The target is a DUF985 domain-containing protein from Collimonas.

Target sequence: MIFYLLPAEAISSWHSLKDTREVFKQISGASLFIPKIDASGHWRSEEEASYENDVVIEKNKAAGFGDWFGAYPNGEYGLVTCECRGPFEFAKFKIATPENLSDFHRQNPERQHMIDKLAPKSS

Starting nanobody, numbered sequentially rather than by an antibody scheme: QVQLQESGGGLVQAGGSLRLSCAASGSTSGIGFMGWYRQAPGKEREQVAGIDRRDKTHYADSVKGRFTISRDNDTVYLQMNSLKPEDTAVYYCAAIVFDRYFPGLFTFYWGQGTQVTVSS

All structures and outcomes here come from computational prediction, and no binding has been measured.

The first variant combines Phe102→Asp, Pro103→Gly and Thr107→Tyr in the nanobody's CDR3, and ranks about level with the starting design. Asp102 gives up the phenylalanine's packing against the target's Tyr4 and Leu5, and Gly103 only grazes the surface. The larger Tyr107 keeps the contact with target Lys121 and also reaches Ile11, so gains and losses may cancel. The starting design remains the template, the best design so far on which each variant is built.

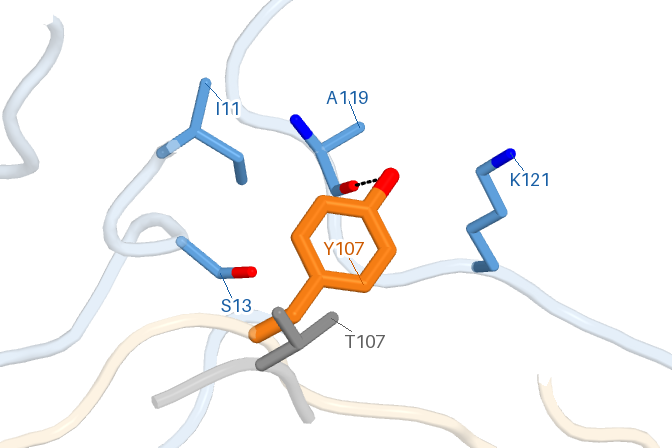
Thr107→Tyr near target Ile11 and Lys121, with the old side chain gray, the new one orange and target residues blue. Only one of the repeated predictions is pictured each time, with dashes for its possible hydrogen bonds; the text counts only contacts that most of the models share.

Gly50→His in CDR2 with Phe108→Asn in CDR3 is predicted to bind more weakly. His50 gains packing against the target's Phe90. However, Phe108 lay against target Ser13, His15, Ile95 and Pro120, and the small, polar asparagine keeps only the last two of these. Losing the ring probably costs more than the histidine adds.

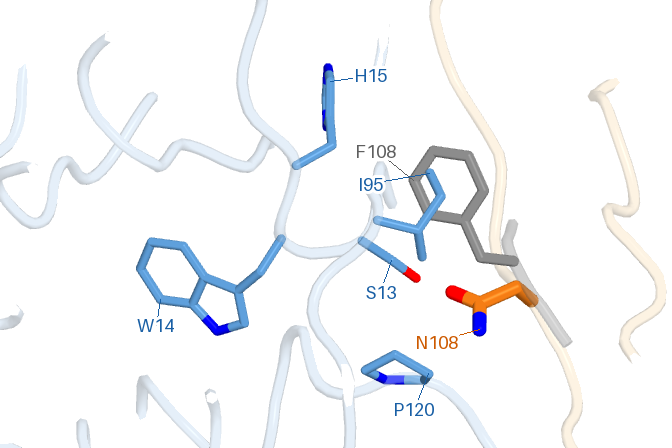
Phe108→Asn beside target Ser13, His15, Ile95 and Pro120.

With Tyr101→Phe, Leu105→Arg and Phe106→Val, all in CDR3, the design ranks far worse, and no reliable complex emerges. In the template, Tyr101 and Leu105 only brush the target, whereas Phe106 rests on its His15 and Phe93 and pairs backbones with Ser13. Shrinking that ring could be responsible, as could putting a charge near target Leu6 and Ile11.

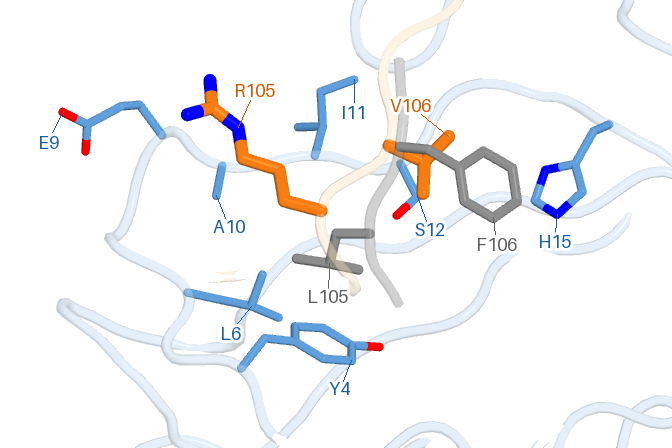
Leu105→Arg and Phe106→Val with target Tyr4, Leu6, Ile11, Ser12 and His15.

Predicted affinity is essentially unchanged by the CDR3 pair Ile96→Tyr and Pro103→Asp. Tyr96 still meets the target's Phe88 but loses the isoleucine's contact with Ile95, and residue 103 stays marginal. The extra bulk brings no evident benefit, so the template stands.

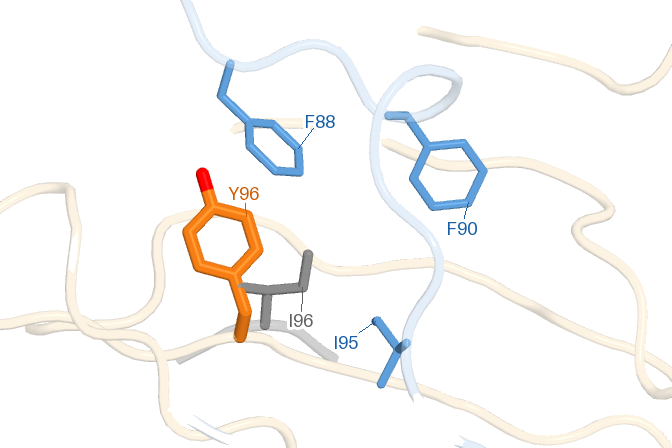
Ile96→Tyr among target Phe88, Phe90 and Ile95.

Phe102→Asp together with Phe108→Asp ranks much worse, and the model cannot place the nanobody with confidence. Asp102 was tolerated in the first variant, which points toward position 108. A carboxylate there would be a poor partner for the target's nonpolar Ile95 and Pro120.

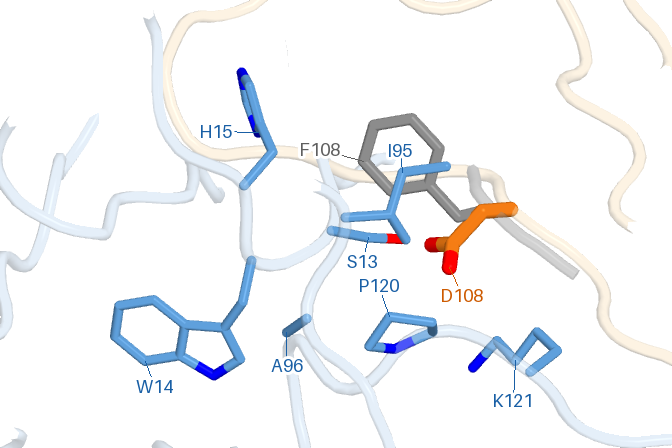
Phe108→Asp laid onto the earlier design's pose, near target Ser13, Ile95 and Pro120.

The CDR3 substitutions Phe108→Leu and Tyr109→Gln lower predicted affinity. Leu108 preserves the backbone hydrogen bonds and the packing on target Ile95 and Pro120, but no longer packs against Ser13 or His15. Gln109 stays on target Lys121 and adds a hydrogen bond to Ser123. This suggests that hydrophobicity alone is not enough at 108, though the glutamine may share the blame.

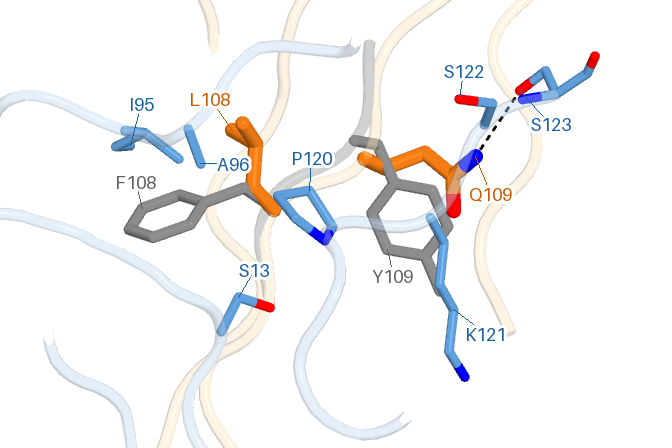
Phe108→Leu and Tyr109→Gln with target Ser13, Ile95, Pro120, Lys121 and Ser123.

Gly104→Asn plus Tyr109→Glu, again in CDR3, ranks worse. The backbone hydrogen bond from residue 104 moves from the target's Tyr4 to Ser12, and the asparagine lies against Cys82. Glu109 touches target Lys121 without forming a salt bridge. The nanobody's Phe108 also loses its hydrogen bond to target Ser13, so the loop may be less well seated.

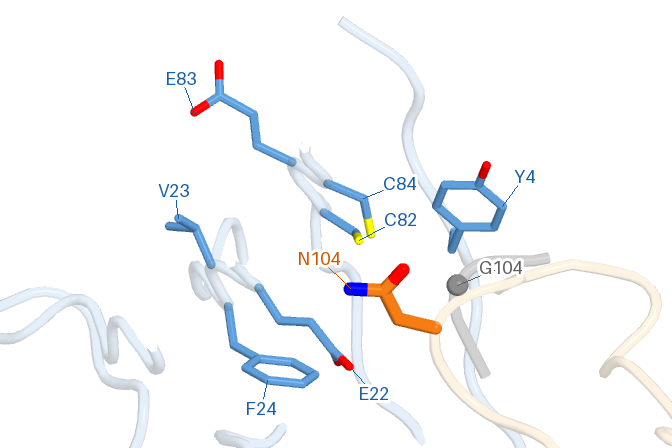
Gly104→Asn near target Tyr4, Phe24 and Cys82.

His58→Phe in CDR2 and Phe108→Tyr give a design predicted to bind far more tightly. His58 had no stable contact, while Phe58 joins the nanobody residues packed around the target's Phe90. Tyr108 keeps a ring against target Ser13, Ile95 and Pro120, and its hydroxyl can now hydrogen-bond to the backbones of Trp14 and Ala96.

A ring with a polar tip seems well suited to a nonpolar site lined with free backbone groups. Several backbone hydrogen bonds to the target's C-terminal end disappear, apparently at an affordable cost. Either substitution may contribute, and both enter the template.

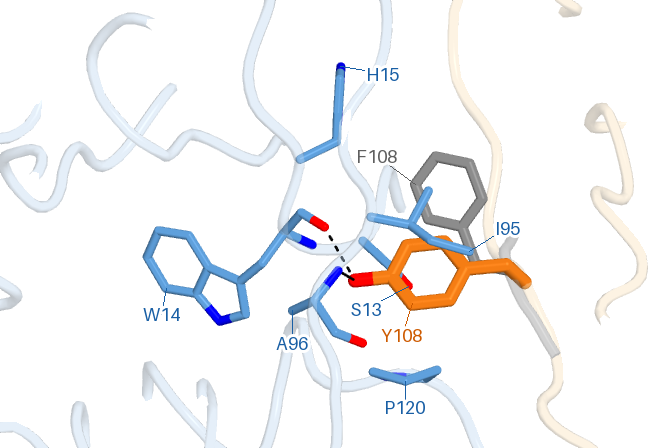
Phe108→Tyr with target Ser13, Trp14, Ile95, Ala96 and Pro120.

A variant carrying Phe58→Val and Gly104→Leu ranks about the same as this new template. Valine still reaches the target's Phe90, so that contact does not require a ring. Leu104 adds packing on target Phe24, Val80 and Cys82, while the nanobody's Phe106 loses a backbone hydrogen bond to Ser12. Neither substitution is kept.

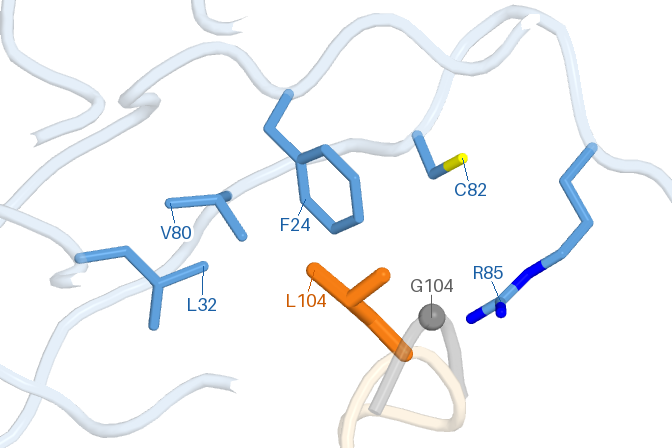
Gly104→Leu beside target Phe24, Val80 and Cys82.

Predicted affinity is much lower with Leu105→Asn, Tyr108→Pro and Tyr109→Ser. Asn105 retains target Ile11 but loses Leu6 and Ala10. Pro108 touches only Pro120 on the target, with none of the tyrosine's hydrogen bonds, and Ser109 makes no lasting contact. The nanobody shifts position, plausibly because so much CDR3 packing is removed at once.

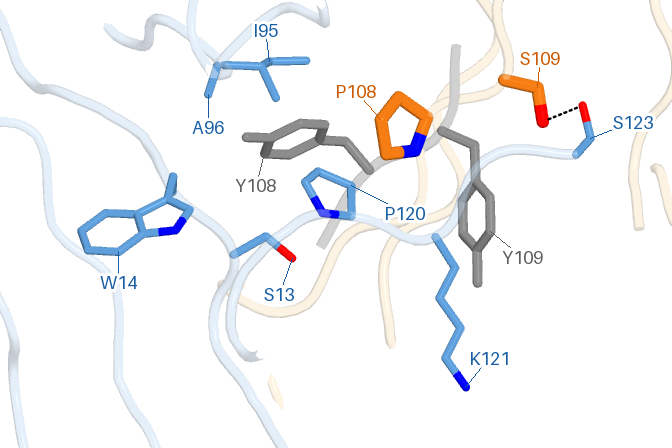
Tyr108→Pro and Tyr109→Ser with target Trp14, Ile95, Pro120 and Lys121.

Next, Phe102→Gly with Tyr109→Arg ranks better. Arg109 stays against the target's Lys121 and hydrogen-bonds to its backbone, though it loses Ser123. Gly102 gives up packing on target Leu6, Val80 and Thr81, and merely skims Tyr4. The contacts do not readily explain the gain, although glycine may let the loop adopt a less strained shape. This variant becomes the template.

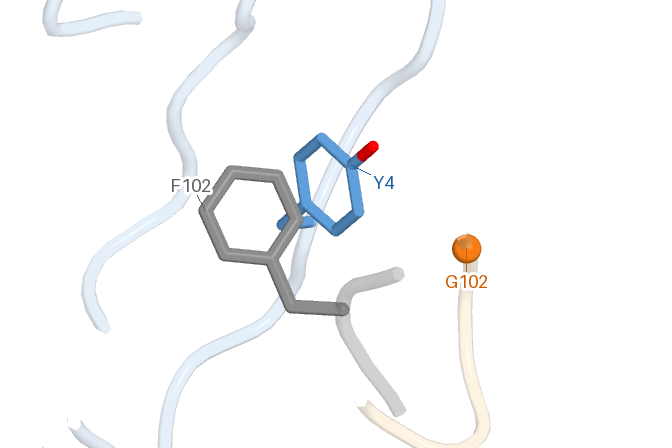
Phe102→Gly near target Tyr4, with the old binder laid onto the new pose.

Phe98→Tyr in CDR3 and Tyr108→Glu rank far worse, leaving no dependable binding mode. Phe98 had rested on the target's Phe88, and adding a hydroxyl is a modest change. Glutamate is the likelier problem, since it replaces the ring beside target Ile95 and Pro120 with a charge that is costly to bury.

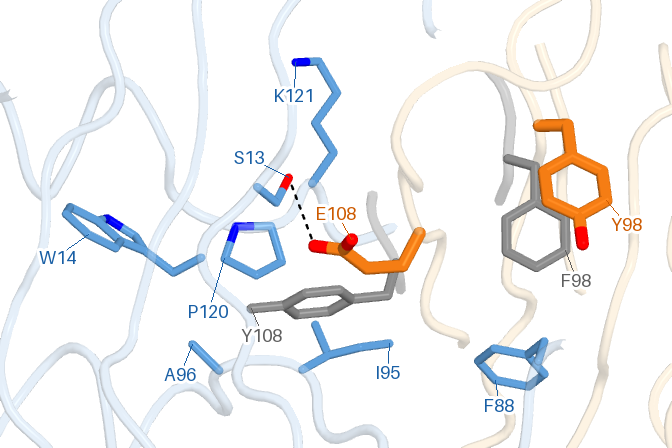
Tyr108→Glu and Phe98→Tyr with target Trp14, Phe88, Ile95 and Pro120.

Tyr101→Asp and Phe106→Tyr leave predicted affinity about where it was. Tyr106 keeps the backbone hydrogen bonds to target Ser12 and Ser13 and the packing on His15 and Phe93, and it also reaches Phe88. Asp101 loses the contact with target Tyr4. One effect may offset the other, and the template is unchanged.

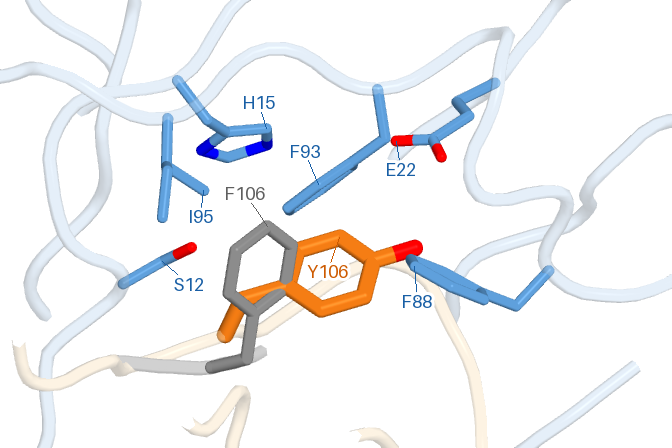
Phe106→Tyr among target His15, Phe88 and Phe93.

The combination of Tyr101→Met and Tyr108→Gln ranks much worse, with no trustworthy docking. Position 101 has just accepted aspartate in another combination, so suspicion falls on 108. Glutamine is neutral and can hydrogen-bond, but lacks the broad face that tyrosine presents to the target's Trp14, Ile95 and Pro120.

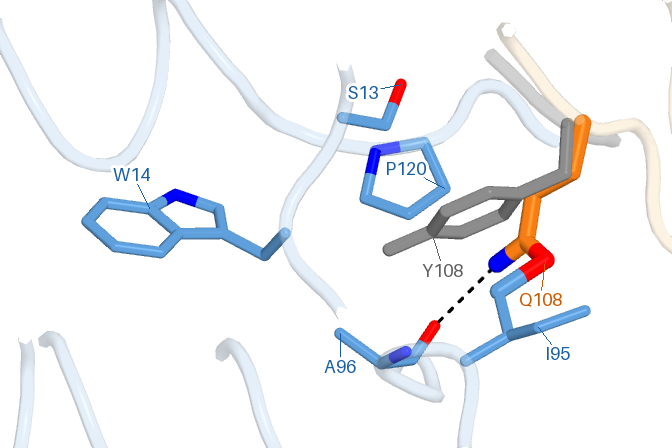
Tyr108→Gln near target Trp14, Ile95 and Pro120.

Gly104→Phe, Leu105→Thr and Tyr108→Gln together are predicted to bind far more weakly. In a shifted pose, Phe104 packs extensively against the target, including Tyr4, Leu6, Ile11 and Leu32. Thr105 trades packing for a hydrogen bond to the backbone of target Ile11. Gln108 holds only Ile95, and the nanobody's Phe106 loses its backbone bonds to target Ser12 and Ser13. The new hydrophobic contacts apparently cannot replace those anchors.

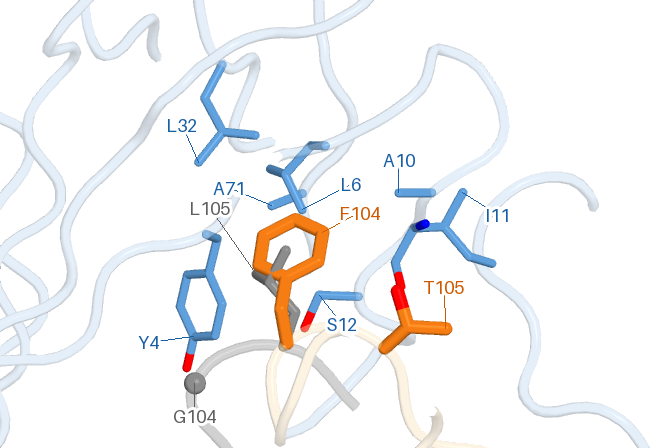
Gly104→Phe and Leu105→Thr with target Tyr4, Leu6, Ile11, Ser12 and Leu32.

Gly32→Asn in CDR1, Phe106→Tyr and the reversion Arg109→Tyr raise predicted affinity. Residue 32 has no steady contact before or after. Tyr106 again adds the target's Phe88 to its partners, and Tyr109 packs on Lys121 without the arginine's hydrogen bond. Elsewhere, the nanobody's Asp99 meets target Ile2, and its Trp110 bonds to Ser123. Tyr106 brought no net gain when paired with Asp101, so it cannot simply be given the credit. All three substitutions are carried forward.

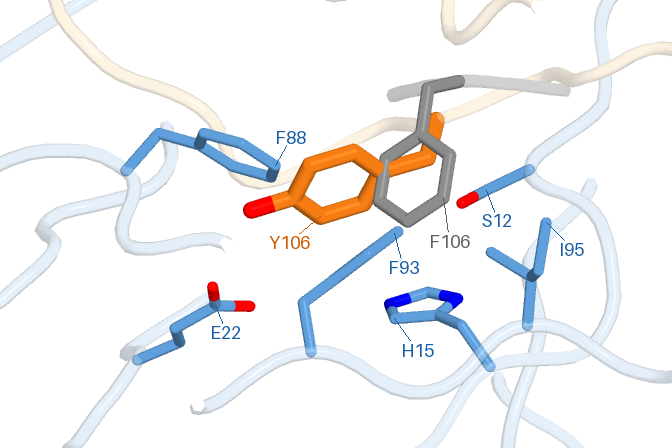
Phe106→Tyr with target Ser12, His15, Phe88 and Phe93.

The CDR3 substitutions Ala94→Tyr and Tyr101→Gly produce a variant that ranks worse. Ala94 hardly reached the target's Ile95, whereas Tyr94 packs on both Ile95 and Phe90. However, the framework's Tyr37 and Gln47 each lose an interaction with that Phe90, which suggests the new ring crowds an occupied site. Gly101 loses only a faint contact with target Ile2.

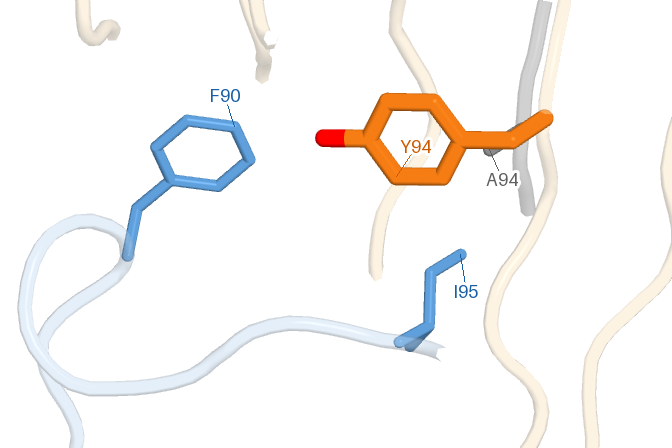
Ala94→Tyr beside target Phe90 and Ile95.

Ala94→Thr with Phe98→Met is predicted to bind more weakly. Thr94 now packs on the target's Ile95 and Met98 keeps the contact with Phe88, so the contacts offer no clear explanation. Methionine may be a poorer partner than a ring for that phenylalanine, or position 94 may prefer to stay small.

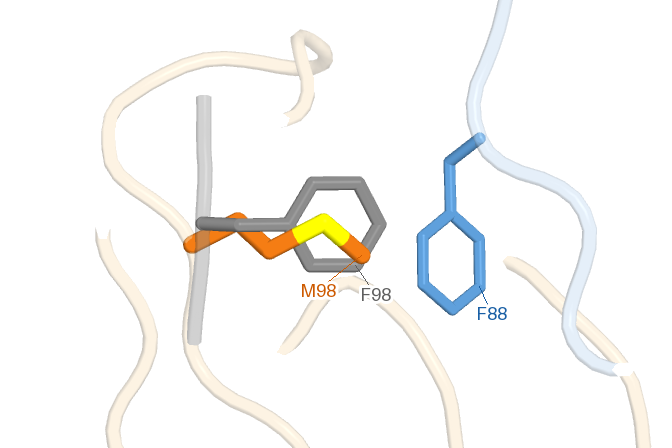
Phe98→Met against target Phe88.

The best design overall carries Gly32→Asn, His58→Phe, Phe102→Gly, Phe106→Tyr and Phe108→Tyr. It ranks far better than the starting nanobody, and its interface is predicted with confidence.

Final sequence: QVQLQESGGGLVQAGGSLRLSCAASGSTSGINFMGWYRQAPGKEREQVAGIDRRDKTFYADSVKGRFTISRDNDTVYLQMNSLKPEDTAVYYCAAIVFDRYGPGLYTYYWGQGTQVTVSS

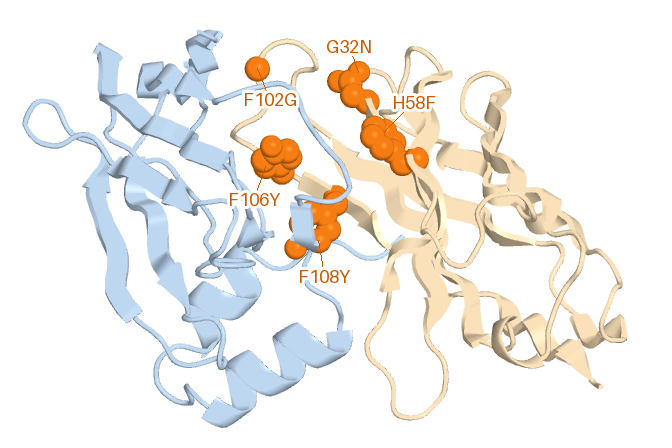
The final complex, with the target pale blue, the nanobody pale orange and side chains that differ from the start shown as orange spheres.

For this target, the predictions most clearly favor an aromatic residue at nanobody position 108, preferably tyrosine, which packs against target Ile95 and Pro120 and hydrogen-bonds to the backbones of Trp14 and Ala96. Every variant with a nonaromatic residue there ranks worse, although each also carries other substitutions. The predictions also favor a ring at 106 against target His15 and Phe93, with its backbone bonded to Ser12 and Ser13, and a hydrophobic Leu105 beside it.

Around these anchors, the favored design covers target Phe90 with its Phe33, Tyr37, Gln47 and Phe58, and meets target Phe88 with Phe98. Its Trp110 lies on target Ile95 and Thr97. Position 109 accepts tyrosine or arginine against target Lys121, and 102 needs no side chain.

The changes to avoid are charged or other nonaromatic residues at 108 and, more tentatively, polar residues at 105 and anything larger than alanine at 94. Added bulk at 96 or 104 brings no predicted gain in the combinations tried.